Scientist: The target is tubulin-specific chaperone A from Trichomonas vaginalis: MDAKVARQLKINLGAVKRLIKEKASYEQEAKEAADNVQNTTQEPGTYEYKKLVELREEAEAMIKDCERRLKDFVGKLQASLNEANGFPDDPNVIEAKQVLESIK

The starting binder is a nanobody: QVQLQESGGGLVQAGGSLRLSCAASGSTSSIGAMGWYRQAPGKEREFVAGISSRGIAKYADSVKGRFTISRDNAKNTVYLQMNSLKPEDTAVYYCAVSLMRLPLSVSVPEDLYDYWGQGTQVTVSS

A model of the two together, with the target as the first chain:
Amino acid sequence: MDAKVARQLKINLGAVKRLIKEKASYEQEAKEAADNVQNTTQEPGTYEYKKLVELREEAEAMIKDCERRLKDFVGKLQASLNEANGFPDDPNVIEAKQVLESIK
Amino acid sequence: QVQLQESGGGLVQAGGSLRLSCAASGSTSSIGAMGWYRQAPGKEREFVAGISSRGIAKYADSVKGRFTISRDNAKNTVYLQMNSLKPEDTAVYYCAVSLMRLPLSVSVPEDLYDYWGQGTQVTVSS
Repeated sequence: MDAKVARQLKINLGAVKRLIKEKASYEQEAKEAADNVQNTTQEPGTYEYKKLVELREEAEAMIKDCERRLKDFVGKLQASLNEANGFPDDPNVIEAKQVLESIK
Repeated sequence: QVQLQESGGGLVQAGGSLRLSCAASGSTSSIGAMGWYRQAPGKEREFVAGISSRGIAKYADSVKGRFTISRDNAKNTVYLQMNSLKPEDTAVYYCAVSLMRLPLSVSVPEDLYDYWGQGTQVTVSS
């Protein structure tokens, strides 16, 4: 496999794997923040209540940002995988296929 | 691109206190969460405390009420105040930082911490 193609494949695979993990972390934060808004004893309109809502909204925005960046890097990974055509036994080729299948 | 240096470890009697410091240097503008992990001999590394860039702290159950994490964003430094120390707290303590762009929670999974210090020994004698 060409060294430039192999390096780019590994970079794009790493980026996709990282973004999947980051998105899951923000999803957990958004769930916790939503629960905090639901369960608060602070009245709507207080500074404390507004802060809880802001944290939820920020977590939700980060999920969307991860989704946007993930879509971009999935495209790059697929292109790198296509350039690695003819090397089906390469560990990074195998893992790239598995990762792309897992997010369909 | 980020180097971490822990300090403040040492030997202390049970019931005593220590304050750990960890200074980050290098490309520090993207540091999000900072945390402390520890590893006792023969055990896996475990979470101790973490703090988000917004100052939201989280603690392992075993240290709640005894340990306090804080950070100084201007100095890129995280601190761990350890009070009421027990022999079970004996371990090498590691500072860690994550480059996640805006982690809102200190529950960042261990494998999303990007840089780790070399560790500082804390020994609590009975």

Where do they meet?

Colleague: On a helical, largely acidic face of the target. The structures here are computed, and the outcomes rest on predictions rather than measured affinities. Numbering runs sequentially along each chain, with no antibody scheme.

The binder's CDR3 loop makes most contacts. Its Met100 rests against target Glu22 and Tyr26, its Leu112 against target Arg18, Lys21 and Glu22, and its Leu104 and Ser105 form backbone hydrogen bonds with target Glu29. Binder Asp111 and Asp114 make salt bridges to target Lys21 and Arg18, respectively. From CDR2, Arg54 pairs with target Glu58, and Ile56 touches target Leu55.

Scientist: How does the first step, Pro103Ala/Leu104Ile/Asp111Asn, affect recognition of the target?

Colleague: Predicted recognition suffers. Binder Pro103 only grazes target Glu29, but Asp111 has a salt bridge that neutral asparagine cannot make. The variant has no reliable placement, so its contacts are unknown and no single swap takes the blame.

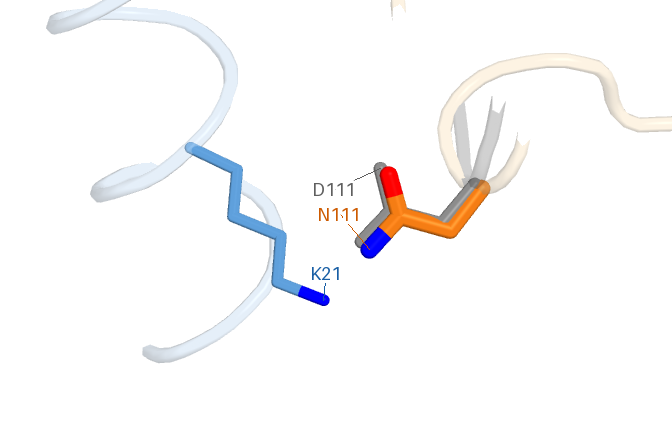
Asp111Asn overlaid on the earlier pose near target Lys21, with the old side chain gray, the new one orange and the target blue. Each close-up shows one of several predicted models, with close polar atoms joined by dashes; the text counts only contacts that most of the models share.

Scientist: Would the starting design bind better or worse after Ile56Phe/Ser98Met/Asp111Gln?

Colleague: Worse, by prediction. The swaps enlarge binder Ile56, beside target Leu55, and Ser98, which skims target Arg18, while again removing the charge facing target Lys21. Crowding or the missing charge could matter, but the new pose is too uncertain to tell.

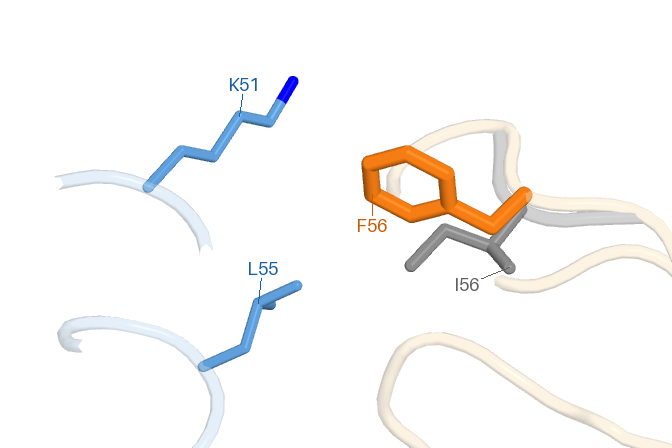
Ile56Phe overlaid on the earlier pose, with target Lys51 and Leu55.

Scientist: Could Leu112Tyr boost affinity?

Colleague: No, it likely reduces predicted binding. The binder's leucine lies against target Arg18, Lys21 and Glu22, whose side chains have nonpolar stems. Tyrosine leaves no dependable pose, perhaps because its larger, rigid ring fits that surface poorly.

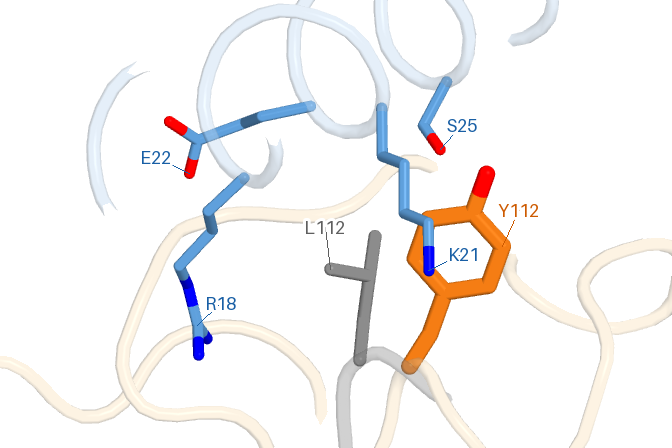
Leu112Tyr with target Arg18, Lys21, Glu22 and Ser25.

Scientist: What does Leu102Lys/Val108Tyr/Leu112Met do to recognition?

Colleague: Recognition is predicted to suffer, so the starting design remains the current lead. There, binder Leu102 brushes target Tyr26 and Met62, Val108 has no lasting contact, and Leu112 has the packing just described. The variant cannot be placed confidently, leaving the cause open.

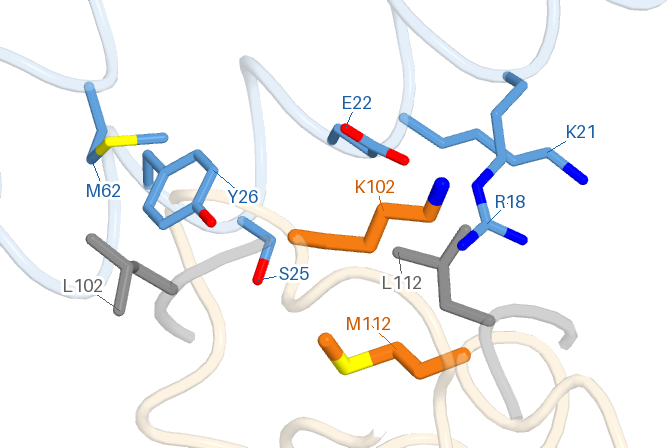
Leu112Met/Leu102Lys overlaid on the earlier pose, with target Arg18, Lys21, Glu22, Tyr26 and Met62.

Scientist: Would binding be better or worse after Arg101Lys/Pro103Arg/Ser105Val?

Colleague: Far better in the predictions, and all three swaps enter the current lead. Binder Arg101 and Pro103 make only glancing contacts. Now Lys101 forms a backbone hydrogen bond with target Tyr26, while Arg103 forms one with target Glu29, lies against Leu55 and makes a salt bridge to Glu58, which loses its pairing with binder Arg54.

Binder Val105 keeps serine's contacts with target Glu29 and adds Gln28, and binder Leu104 settles against target Glu29, Glu32 and Ala33. The loop seems better seated overall, though the credit cannot be divided.

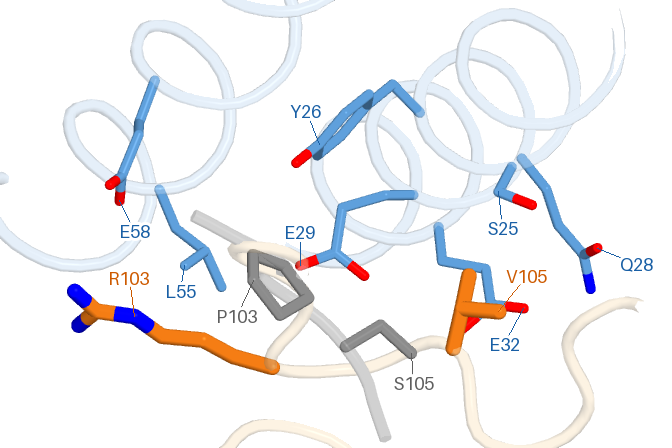
Ser105Val/Pro103Arg with target Gln28, Glu29, Glu32, Leu55 and Glu58.

Scientist: Could Met100Arg strengthen binding?

Colleague: No, predicted binding falls sharply. Arginine gains a salt bridge with target Glu22, but gives up methionine's packing against target Tyr26 and approaches the positive target Arg69. In this version of the loop, those costs may outweigh the new ion pair.

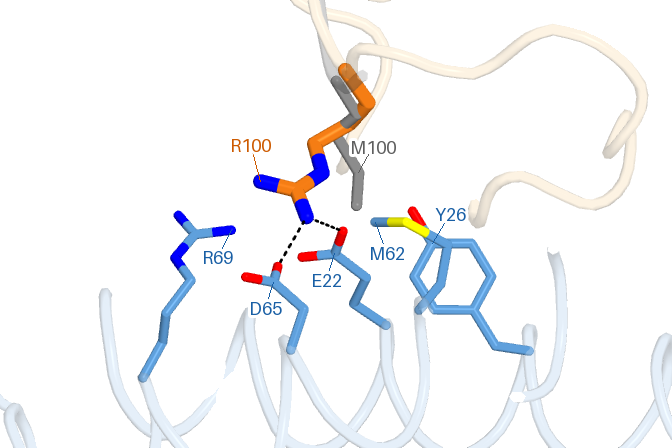
Met100Arg, with the old binder overlaid on the new pose, near target Glu22, Tyr26 and Arg69.

Scientist: Help me understand how Leu102Ser/Leu104His/Asp111Glu affects recognition.

Colleague: Modelled recognition suffers badly. In the current lead, binder Leu102 covers target Ser25, Tyr26 and Glu29, and Leu104 covers target Glu29, Glu32 and Ala33. Polar replacements plausibly spoil that packing, while glutamate lengthens the side chain paired with target Lys21. No trustworthy pose emerges to confirm either effect.

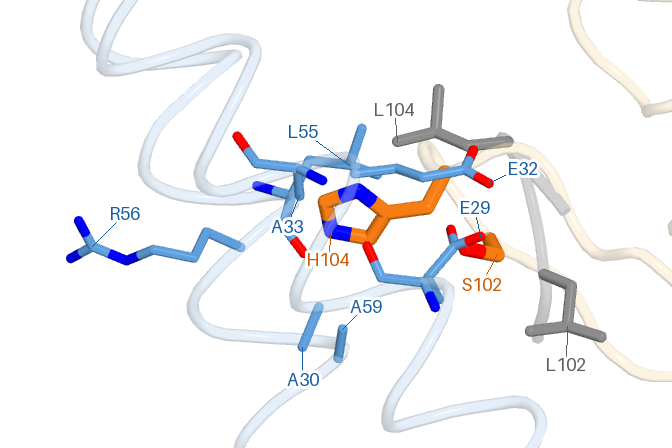
Leu104His/Leu102Ser overlaid on the earlier pose, with target Glu29, Glu32, Ala33 and Leu55.

Scientist: Would it bind better or worse with Leu102Ile/Asp111Lys/Leu112Tyr?

Colleague: Much worse, the predictions say, and the new contacts are unresolved. Binder Asp111 has a backbone hydrogen bond with target Arg18 and its bridge to Lys21, so lysine there could be repelled. Both leucine packing surfaces also change, and Leu112Tyr is already unfavorable alone in the starting design.

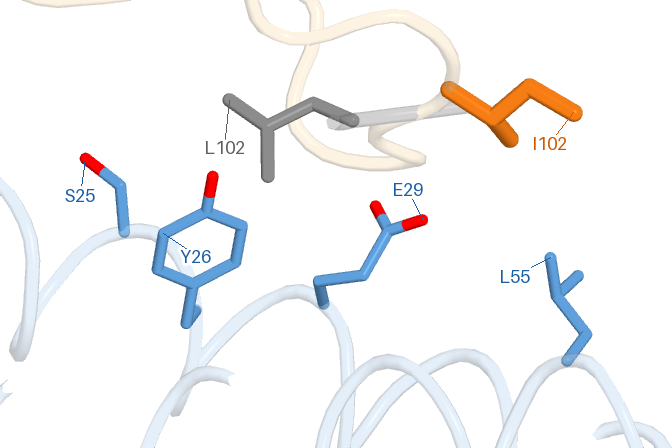
Leu102Ile overlaid on the earlier pose, with target Ser25, Tyr26, Glu29 and Leu55.

Scientist: Could Lys101Arg/Arg103Asn/Leu104Ala raise affinity?

Colleague: No, binding is expected to weaken. All three positions keep their backbone hydrogen bonds, but binder Asn103 leaves target Leu55 and holds Glu58 by a hydrogen bond instead of a salt bridge. Binder Ala104 no longer reaches target Glu32 or Ala33, and binder Leu102 and Val105 lose contacts too. New salt bridges, from binder Arg54 to target Glu58 and binder Lys58 to target Glu32, apparently do not compensate.

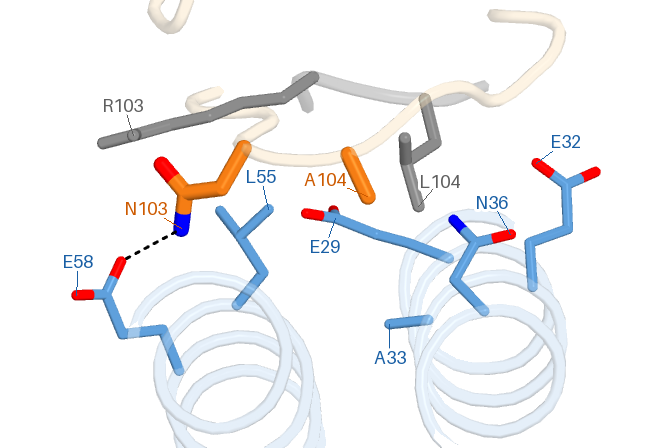
Leu104Ala/Arg103Asn with target Glu29, Glu32, Ala33, Leu55 and Glu58.

Scientist: What is the effect of Gly32Asn on recognition?

Colleague: Predicted recognition looks essentially the same. Neither residue at this CDR1 position keeps contact with the target, and the current lead retains glycine.

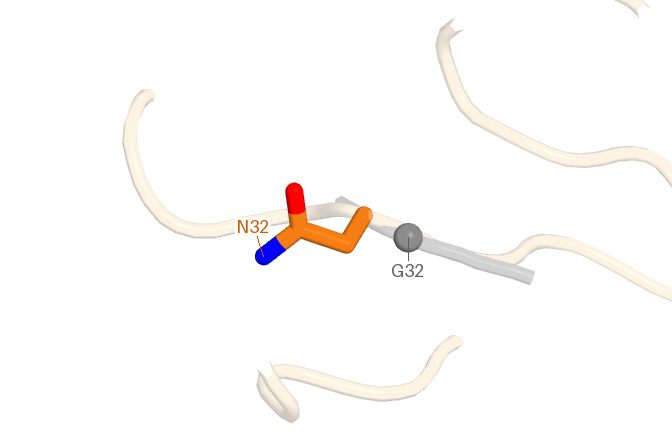
Gly32Asn, with no target residue near enough to draw.

Scientist: Is binding better or worse after Lys101Tyr/Arg103Lys/Asp111Trp?

Colleague: Far worse, as modelled, with no settled pose. Bulky rings replace binder Lys101, bonded to target Tyr26, and Asp111, paired with target Lys21. Lysine at 103 keeps the charge facing target Glu58 but changes the reach and bonding geometry. Any of these could contribute.

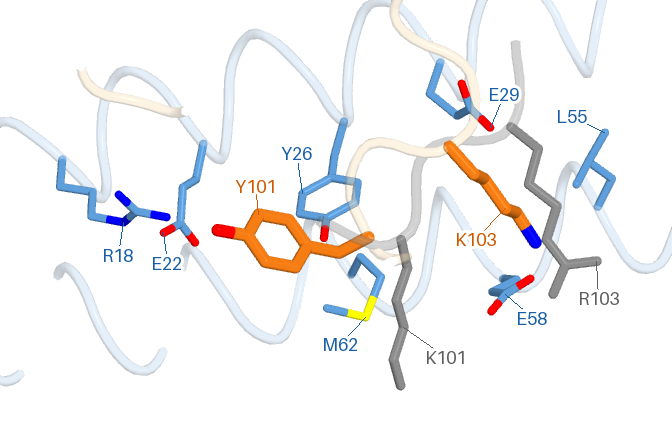
Arg103Lys/Lys101Tyr overlaid on the earlier pose, with target Tyr26, Glu29, Leu55 and Glu58.

Scientist: Could Leu102Glu boost binding?

Colleague: No, it greatly reduces predicted binding. Leucine's packing against target Ser25, Tyr26 and Glu29 gives way to a negative charge near Glu29. Binder Val105 also loses its hold on target Gln28 and Glu29, although binder Arg54 regains target Glu58. Repulsion and lost packing probably unseat this stretch of the loop.

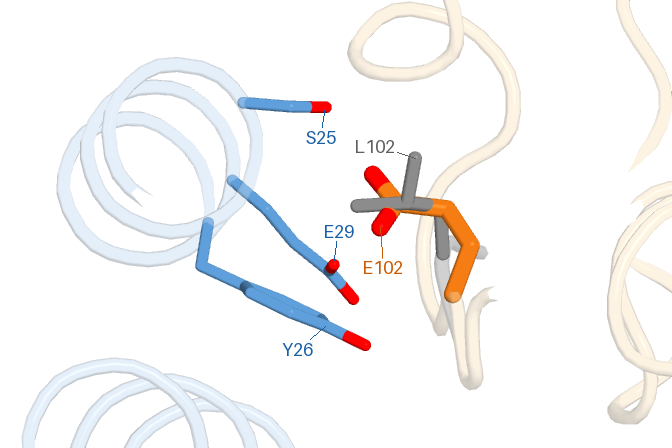
Leu102Glu with target Ser25, Tyr26 and Glu29.

Scientist: How does Ser52Asn change recognition?

Colleague: Predicted recognition improves, and the swap joins the current lead. Neither residue at this CDR2 position touches the target steadily, and binder Pro109 loses its packing against target Lys21, so the contacts do not explain the gain.

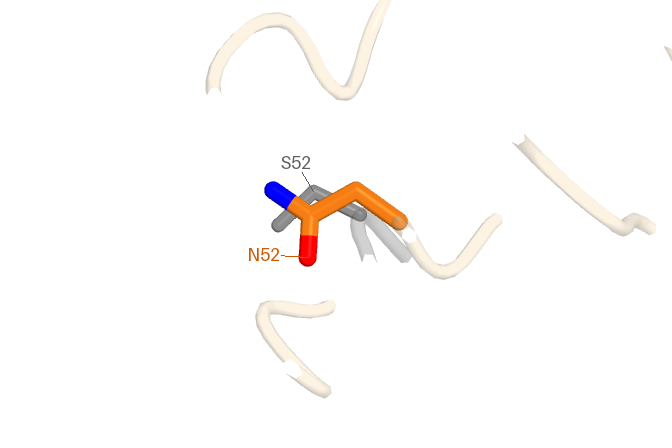
Ser52Asn, with no target residue close enough to show.

Scientist: Would Leu102Tyr/Arg103Gly/Asp111Glu make it bind better or worse?

Colleague: Much worse, by prediction. Glycine removes the binder side chain that reaches target Leu55 and Glu58, and may loosen the loop. Tyrosine adds bulk beside target Tyr26, and glutamate could shift the pairing with target Lys21. Without a reliable pose, these remain guesses.

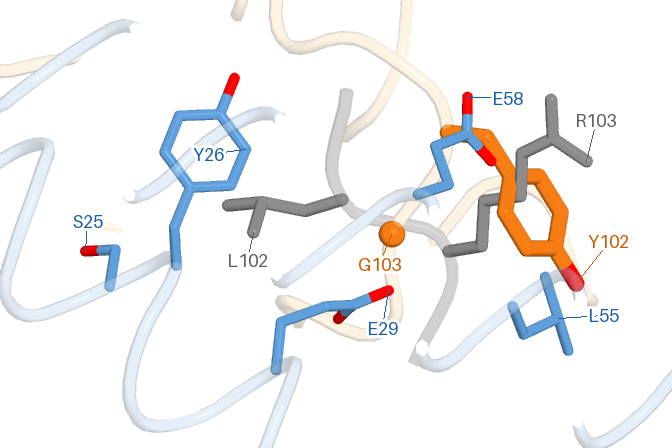
Leu102Tyr/Arg103Gly overlaid on the earlier pose, with target Ser25, Tyr26, Glu29, Leu55 and Glu58.

Scientist: Could Gly32Asn/Met100Arg/Arg103His increase affinity?

Colleague: Yes, it likely boosts predicted binding, and this becomes the current lead. Binder His103 keeps the backbone bond with target Glu29 and the packing against Leu55, while holding Glu58 by a hydrogen bond instead of a salt bridge. Binder Lys101 gains packing against target Tyr26 and Glu58, and Leu104 against target Leu55, though binder Leu112 slips off target Arg18 and Lys21.

Binder Asn32 has no steady contact. Binder Arg100 trades methionine's packing for a bridge to target Glu22, this time near the positive target Arg18. Since Met100Arg alone fares badly in an earlier step, either its effect depends on its neighbors or the other swaps outweigh it.

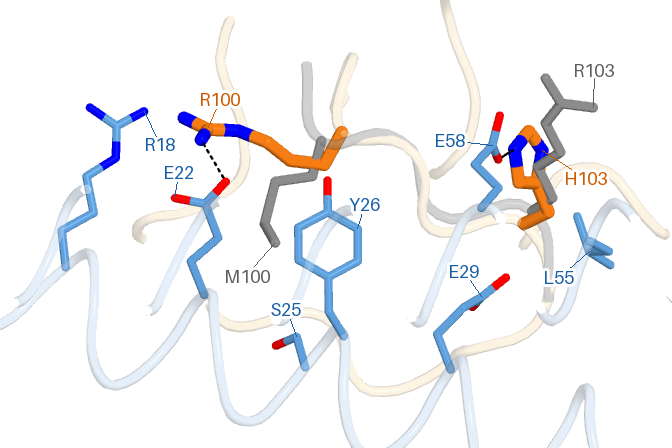
Arg103His/Met100Arg with target Arg18, Glu22, Tyr26, Glu29, Leu55 and Glu58.

Scientist: What does His103Asn do to recognition?

Colleague: Computed recognition suffers greatly, so histidine stays. Asparagine merely grazes target Glu58, losing histidine's hydrogen bonds and packing. Binder Lys101 also stops packing against target Tyr26, and binder Leu104 against target Leu55, suggesting that the ring helps position its neighbors.

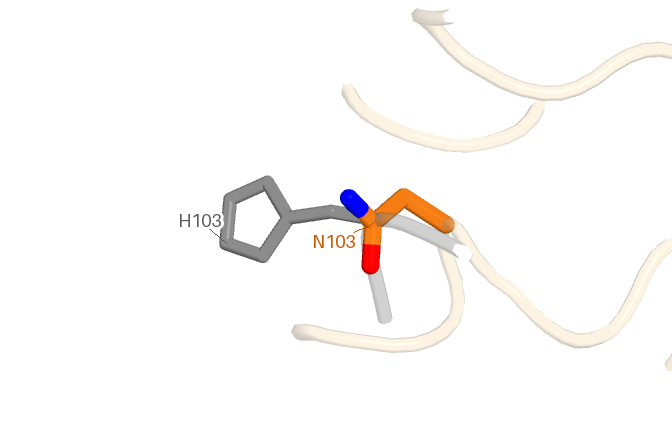
His103Asn, with the old binder overlaid on the new pose and no target residue near enough to draw.

Scientist: Which design comes out best overall?

Colleague: The one carrying Gly32Asn/Ser52Asn/Met100Arg/Arg101Lys/Pro103His/Ser105Val. It is predicted to be far better than the start, with a confidently modelled interface. Its sequence is: QVQLQESGGGLVQAGGSLRLSCAASGSTSSINAMGWYRQAPGKEREFVAGINSRGIAKYADSVKGRFTISRDNAKNTVYLQMNSLKPEDTAVYYCAVSLRKLHLVVSVPEDLYDYWGQGTQVTVSS

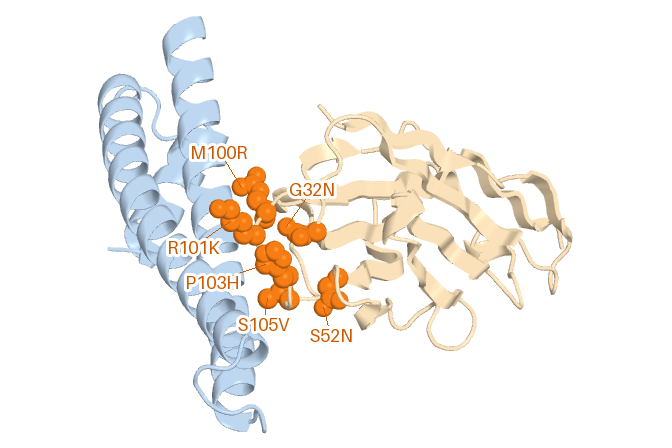
The final complex, with the target pale blue, the binder pale orange and side chains that differ from the start as orange spheres.

Scientist: So what does this target want from a binder?

Colleague: The predictions favor an interface carried by binder positions 101 to 105, with backbone hydrogen bonds to target Tyr26 and Glu29. They favor lysine at 101, lying against target Tyr26, Glu58 and Met62, and nonpolar packing from leucines at 102 and 104 and valine at 105. At 103, they favor histidine or arginine, which can both rest on target Leu55 and bond to Glu58.

Farther along, they support keeping binder Asp111 opposite target Lys21, although it is never changed alone, and leucine at 112. Binder Asn52 helps for unclear reasons, while Arg100 succeeds only in combination. They argue against an acid at 102, asparagine at 103 and tyrosine at 112, and against assuming that a new salt bridge repays lost packing.